Editing a minibinder against a conserved domain protein from Methylococcus

The binder covered a mostly helical surface of a conserved domain protein from Methylococcus, where a patch of leucine, isoleucine, alanine and cysteine was bordered by aspartates and a few arginines. Every structure and effect on binding here was computed from a predicted complex, and none was measured.

The target sequence, possibly one domain of the full protein: MKIKLLAGAALGISLAAAADDPARCYNIRDPDLRNACLADTRGDKSRCYSIQDPDAKQLCLARLTGDKSRCYNVRDKDLRAACLAGMGR

The starting minibinder, 94 residues long: QAFFAGSSPAQQRAARRLLRRLARLPPSERRARFLEELERDPDLKRFFDSATRLLFLAKAKRRKEPRTPEQIARDTSDRYDIMWALVESYLAQQ

In silico complex, binder last:
């Protein structure tokens, strides 16, 4: 008679592992997106410089500094246009 | 605040109303309520996603092959985790 142990243990472990964690950015597997998350949550633009993708780096910096001129460093023209539109005036 | 750059005043007001409501909830209930509100209001979802949307697009343009369903699910989960991390950080500062 195999009764309750297996089901209860599996559910308990899974639910406990899903609890909210203030270090939520470290759950992100992509290092560029993780660094952008850390930059945004801490207001720390130095994390943007750790981003390897050149357009993602400049988009991070533009957003953190509020500096529209950073959008012009974005090489992809569609992303550059979106950067400028998102910064408003 | 990083949330508010490049958005309309109406979006900013709606987002601030949601953040104030979340601040009145017990901390353990805030994430679930946040996600429910975003599912109900696409404009709010777009506002909170604005922090990461261009970064995801930049990464997508570098991708050589279509994403698998697993990668799509992981990217979706990551976007919500980033949106929540920003909200959580903001609420902790208040």

The binder made contact mainly through its third and fourth helices. Each variant was built on the working design, meaning the best so far, and compared with it.

When A to V at position 2 and D to H at position 78 were introduced, the predicted complex was far weaker. Binder A2, in a loop, had made a backbone hydrogen bond to target R63, and binder D78 in helix 4 had rested against target I28. The variant could not be placed reliably, so its contacts were unknown.

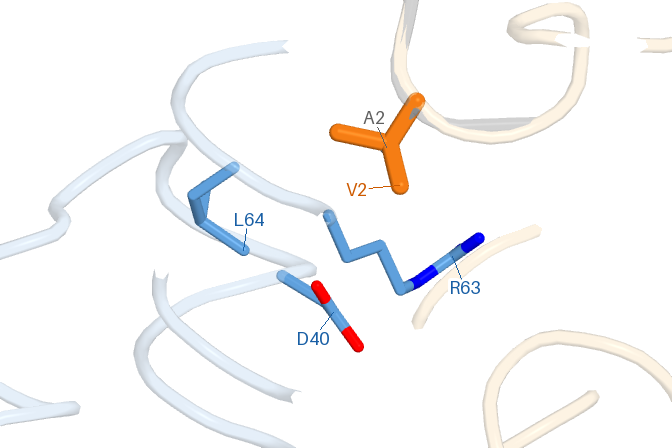
A to V at position 2, overlaid on the earlier pose, with the old side chain gray, the new one orange and target D40, R63 and L64 blue. Only one of the repeated predictions is pictured each time, with dashes for its possible hydrogen bonds; the text goes by what most predictions agree on, which may be fewer bonds.

The predicted verdict on A to T at position 51 with D to K at position 78 was greatly reduced binding. Binder A51 in helix 3 had only grazed target D40 and R63, and again no dependable pose emerged. Both variants had replaced binder D78, which suggested that histidine and lysine suited the area near target R29 poorly, though neither was tested alone.

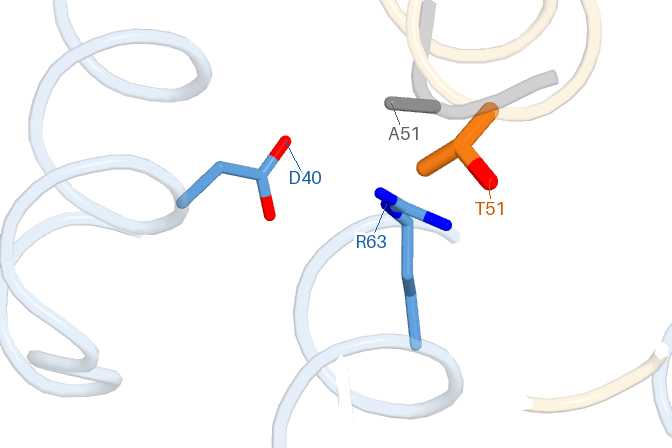
A to T at position 51, overlaid on the earlier pose beside target D40 and R63.

With L to V at position 57, D to V at position 81 and I to K at position 82, predicted binding went down sharply. Binder L57 had leaned on target L79, binder D81 had brushed target R24, and binder I82 had sat against target I28 and C37. The new pose was uncertain, but pushing a charged lysine into that hydrophobic spot was a plausible cause.

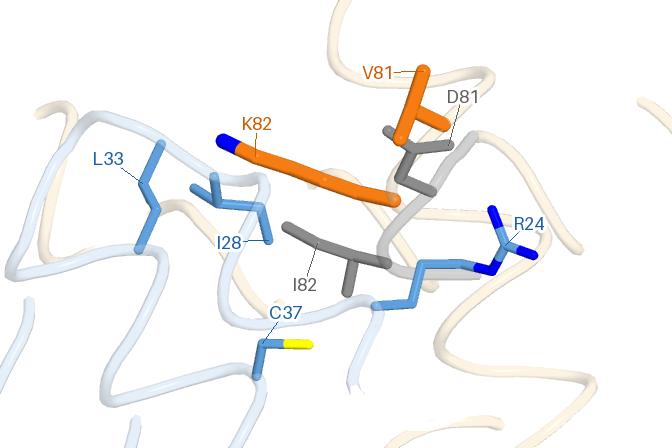
I to K at position 82 and D to V at position 81, overlaid on the earlier pose near target R24, I28, L33 and C37.

Predicted affinity after I to Y at position 82 was greatly improved. This helix 4 tyrosine kept the contacts with target I28 and C37, reached A36 and D40, and hydrogen bonded to the target's A36 backbone, D40 and R63. Its ring probably covered more hydrophobic surface while its hydroxyl satisfied the polar edge. As the pose moved, binder D78 gained hydrogen bonds to the backbone of target R29 and D30, and some contacts with target T41 and G86 disappeared. This became the working design.

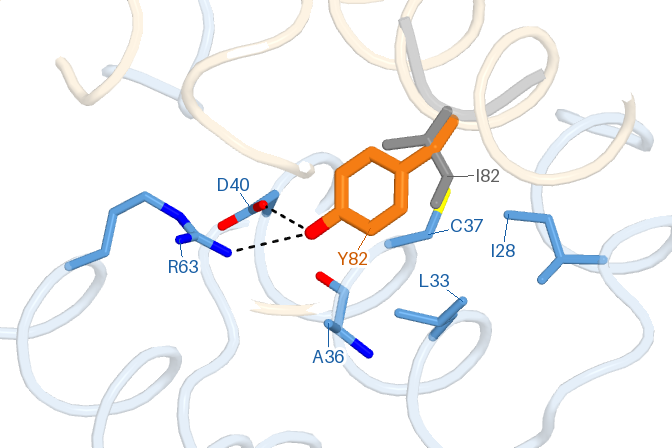
I to Y at position 82 among target I28, A36, C37, D40 and R63, with the old binder overlaid on the new pose.

Changing L to V at position 54, S to T at position 89 and Y to D at position 90 in the binder weakened modelled binding. The smaller V54 in helix 3 kept target L59 but traded A82 for L79. In helix 4, binder T89 mostly lost hold of target T41, and position 90 stayed marginal. Binder A58 also left target A56, so looser packing was a reasonable explanation.

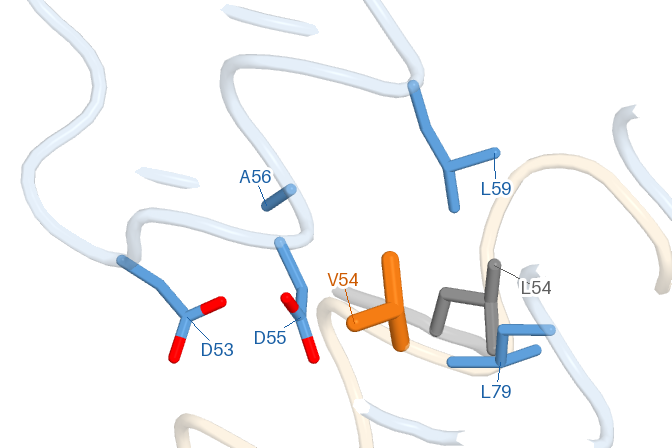
L to V at position 54 near target A56, L59 and L79, with the old binder overlaid on the new pose.

When F to V at position 3, K to N at position 59 and Q to L at position 93 were introduced, the computed complex was weaker. Binder K59 in helix 3 had formed salt bridges with target D30 and D32, whereas the neutral asparagine lay against target L33. Binder position 93 lost target L15, and position 3 had no lasting contact either way. The missing charge seemed the likeliest cause.

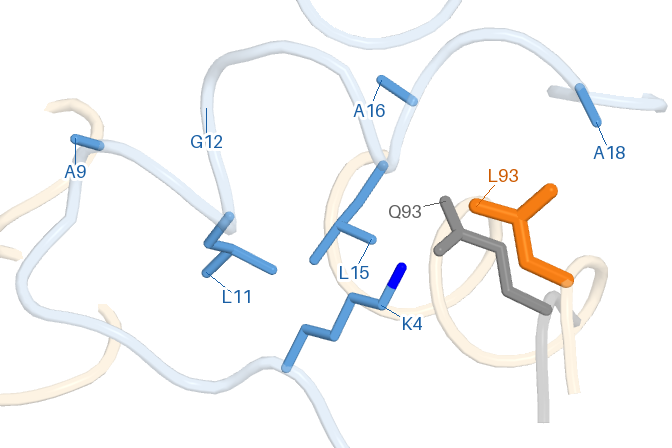
Q to L at position 93, with target L11, G12, L15 and A16.

The computed verdict on A to P at position 2, F to L at position 4 and L to V at position 86 was improved binding. The two loop positions lost faint target contacts, and V86 in helix 4 only skimmed target D40, where leucine had packed. The pose shifted and binder S89 regained its hydrogen bond to the target T41 backbone, but the contacts did not clearly explain the gain. All three edits were carried forward.

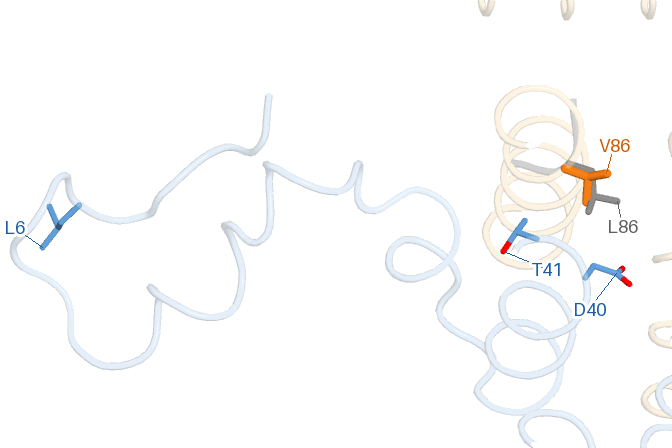
L to V at position 86, with target L6, D40 and T41.

With D to Q at position 78, V to I at position 86 and E to L at position 88, predicted binding stayed about the same. Binder Q78 kept target I28 without the hydrogen bonds to the nearby backbone, and binder I86 met target D40. Binder L88 traded a salt bridge with target R24 for contact with D21. These helix 4 gains and losses may have cancelled, and the edits were not kept.

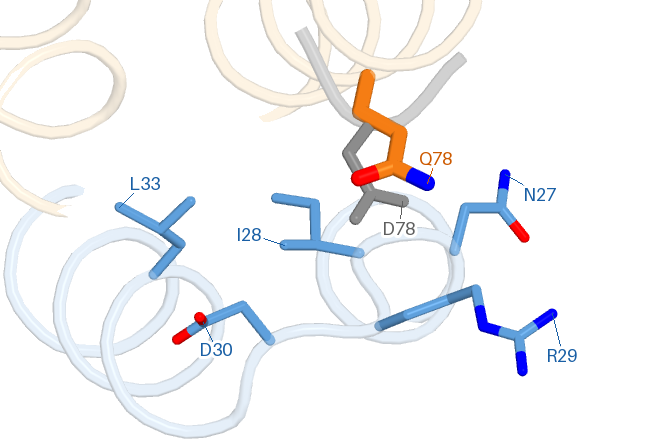
D to Q at position 78, with target I28, R29 and D30.

Expected affinity after Q to V at position 1, A to N at position 58 and K to R at position 59 was reduced. Position 1 stayed clear of the target, and binder R59 preserved both salt bridges. Binder N58 in helix 3 left target A56, touching L79 and hydrogen bonding to D53, while binder Y82 lost target I28. A polar side chain may have fitted poorly between target A56 and L79.

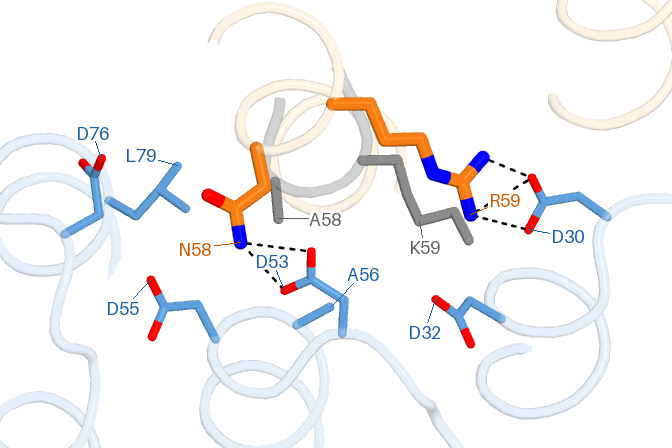
A to N at position 58 and K to R at position 59, with target D30, D32, D53, A56 and L79.

In helix 3 of the binder, L to A at position 55 greatly weakened predicted binding. Leucine had pressed against target A56, while alanine scarcely reached target L33 and A36. The pose shifted, and binder K59 lost target D32. This single edit suggested that leucine's bulk was needed to seat the helix on the hydrophobic patch.

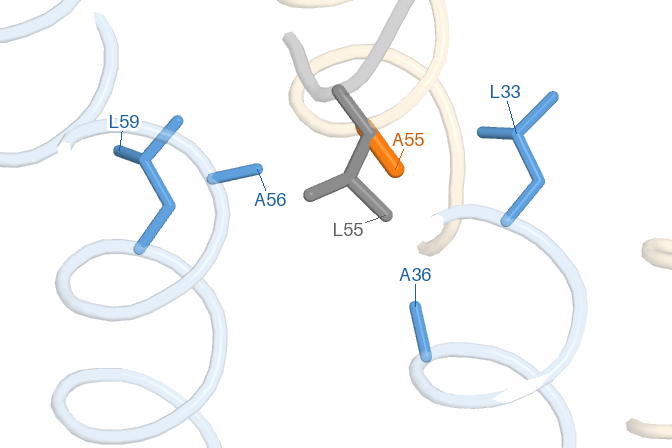
L to A at position 55, with target L33, A36, A56 and L59.

When R to E at position 62 was introduced, the modelled complex was weaker. The helix 3 arginine had formed a salt bridge with target D53, and glutamate put a negative charge beside that same aspartate. Attraction had most likely turned into repulsion.

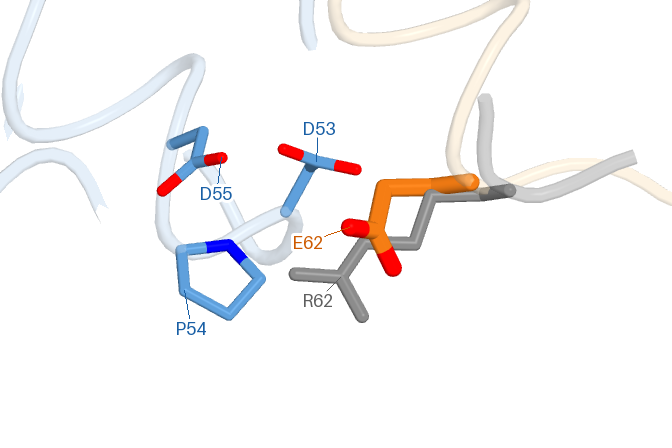
R to E at position 62, with target D53, P54 and D55.

The predicted verdict on L to A at position 55, K to N at position 59 and R to T at position 74 was much reduced binding. Binder A55 and N59 made only glancing contacts, giving up packing with target A56 and the salt bridges to target D30 and D32. Binder T74 in helix 4 still met target R29. The edit at 55 had been very costly alone and could have accounted for this.

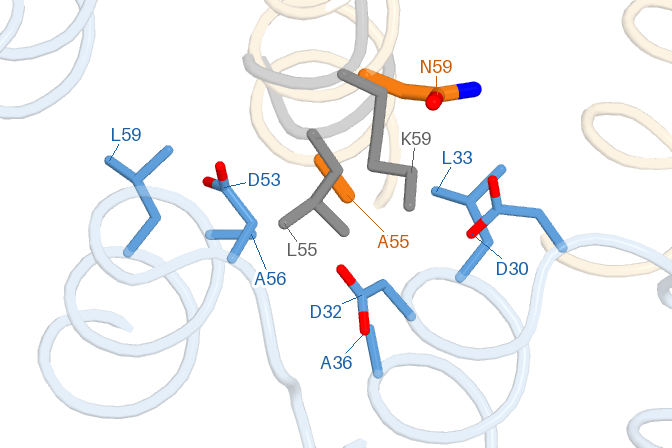
K to N at position 59 and L to A at position 55, with target D30, D32, L33 and A56.

With Q to H at position 1, D to T at position 81 and Y to V at position 82, computed binding fell steeply. Position 1 remained free, and binder T81 gained packing against target R24 and I28. Binder V82 retained only target C37 and made none of tyrosine's hydrogen bonds, which probably outweighed that gain.

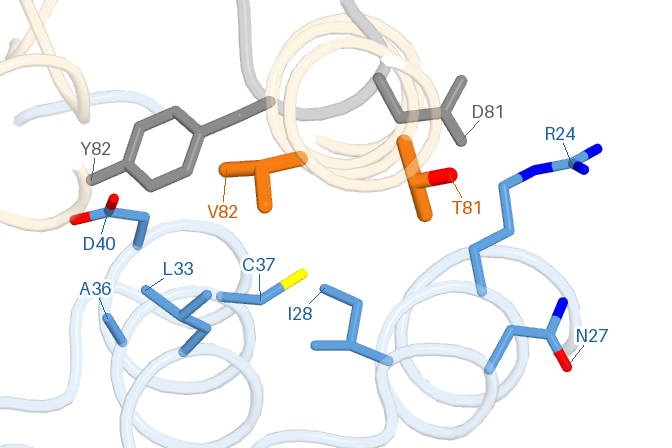
Y to V at position 82 and D to T at position 81, with target R24, I28, A36, C37 and D40.

Predicted affinity after R to Y at position 62, Y to V at position 82 and E to F at position 88 was greatly reduced. No trustworthy pose remained. The edits removed the salt bridge partners of target D53 and R24 along with binder Y82, and each loss could have contributed.

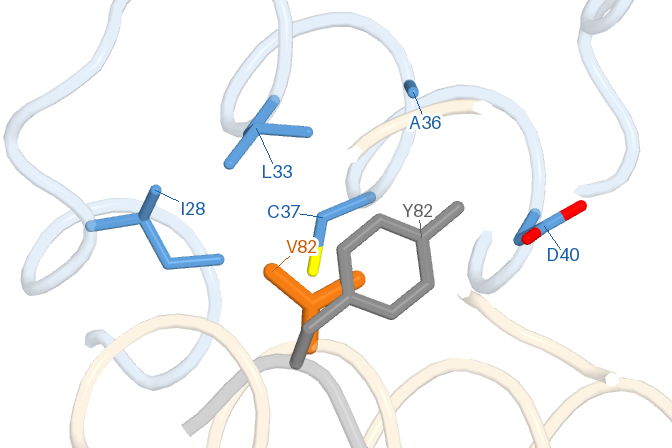
Y to V at position 82, overlaid on the earlier pose near target I28, A36, C37 and D40.

Changing A to V at position 58 and Q to R at position 93 in the binder strengthened predicted binding. Alanine had packed only against target A56, whereas valine also reached D53 and L79. Binder R93, at the end of helix 4, made no stable contact, so better filling at 58 was the likelier reason. In the shifted pose, binder V86 settled against target D40 and binder K59 lost target D32. Both edits entered the working design.

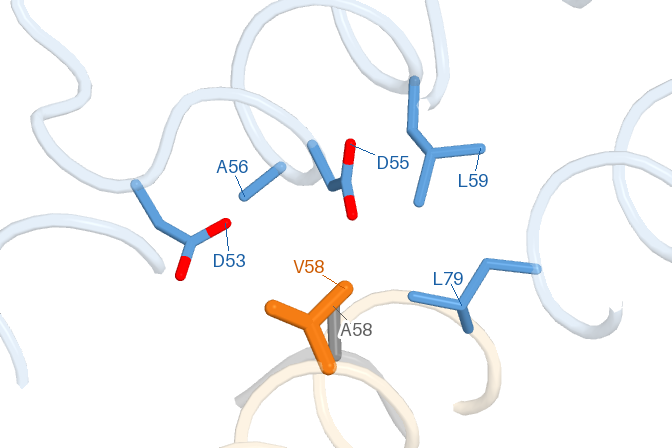
A to V at position 58, with target D53, A56 and L79.

When S to A at position 50 and L to A at position 57 were introduced, the complex was predicted to be about as tight. These helix 3 residues had only brushed target R63 and L79, respectively. The first contact vanished and the second stayed faint, so apparently little was at stake. Neither edit was kept.

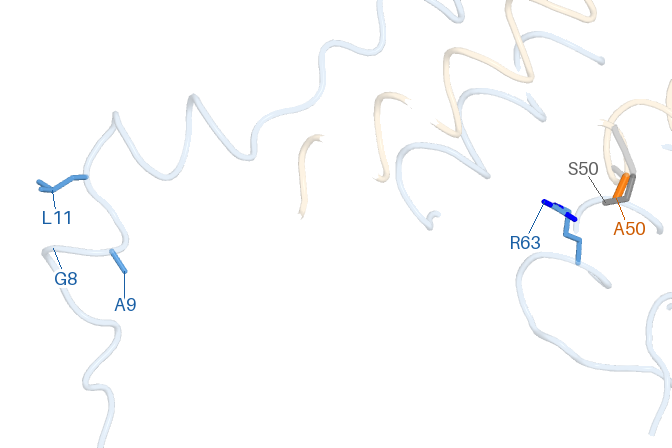
S to A at position 50, with target G8, A9, L11 and R63.

The modelled verdict on R to Y at position 16, R to Y at position 74 and S to F at position 89 was far weaker binding. Position 16 in helix 1 stayed off the interface, and binder Y74 and F89 still met target R29 and T41, respectively. The pose moved and binder Y82 lost its hydrogen bond to target A36. Added bulk may have unsettled helix 4, but the contacts explained little of the drop.

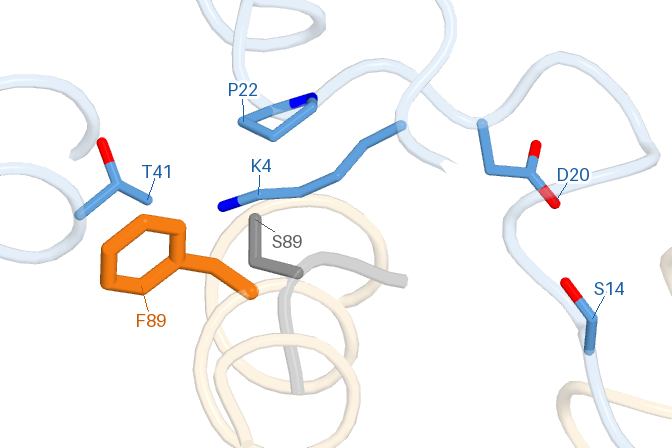
S to F at position 89, with target D20, P22 and T41.

In helix 3 of the binder, R to G at position 53 greatly weakened computed binding. Neither residue touched the target consistently, so direct contacts offered no explanation. Glycine tends to destabilize helices, and it may have loosened this one, which would fit the shift in pose.

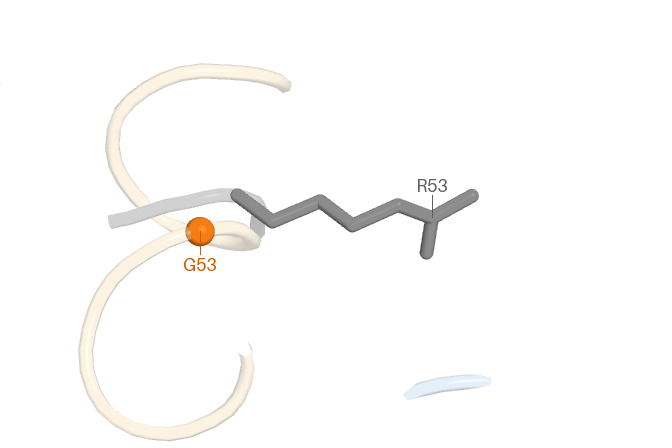
R to G at position 53, with no target residue close enough to be drawn.

The best design overall carried A to P at position 2, F to L at 4, A to V at 58, I to Y at 82, L to V at 86 and Q to R at 93. It was predicted to bind far better than the start, with a confidently modelled interface.

Its sequence: QPFLAGSSPAQQRAARRLLRRLARLPPSERRARFLEELERDPDLKRFFDSATRLLFLVKAKRRKEPRTPEQIARDTSDRYDYMWAVVESYLARQ

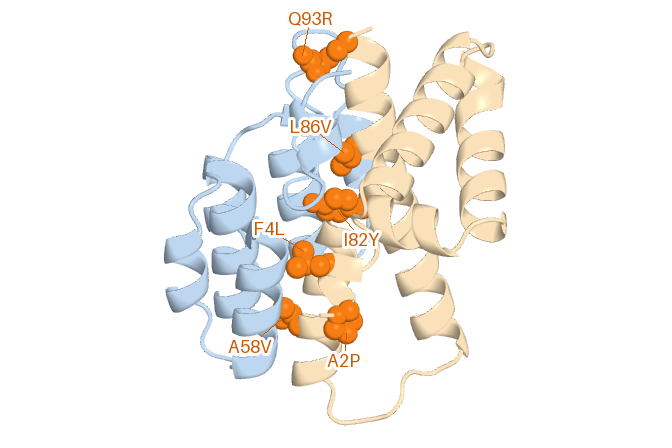
The final complex, with the target pale blue, the binder pale orange and side chains that differ from the start as orange spheres.

The predictions favored a well-filled hydrophobic center with complementary charges around it. The clearest preferences were tyrosine at binder position 82, covering target I28, L33 and C37 while hydrogen bonding to A36 and D40, and leucine's bulk at 55, against target L33 and A56. Binder L54 and V58 extended the packing toward target L59 and L79, though their support came from combined edits.

At the rim, the predictions favored a positive residue at binder 62 for target D53 and D55, and probably at 59 for target D30. Binder K61 paired with target D76 and D78 but was never varied. Binder D78 and E88 added polar contacts, yet glutamine and leucine there were tolerated in one variant. The models argued against shrinking 55 or 82, reversing the charge at 62 and placing glycine at 53, and less certainly against lysine at 82, histidine or lysine at 78 and asparagine at 58.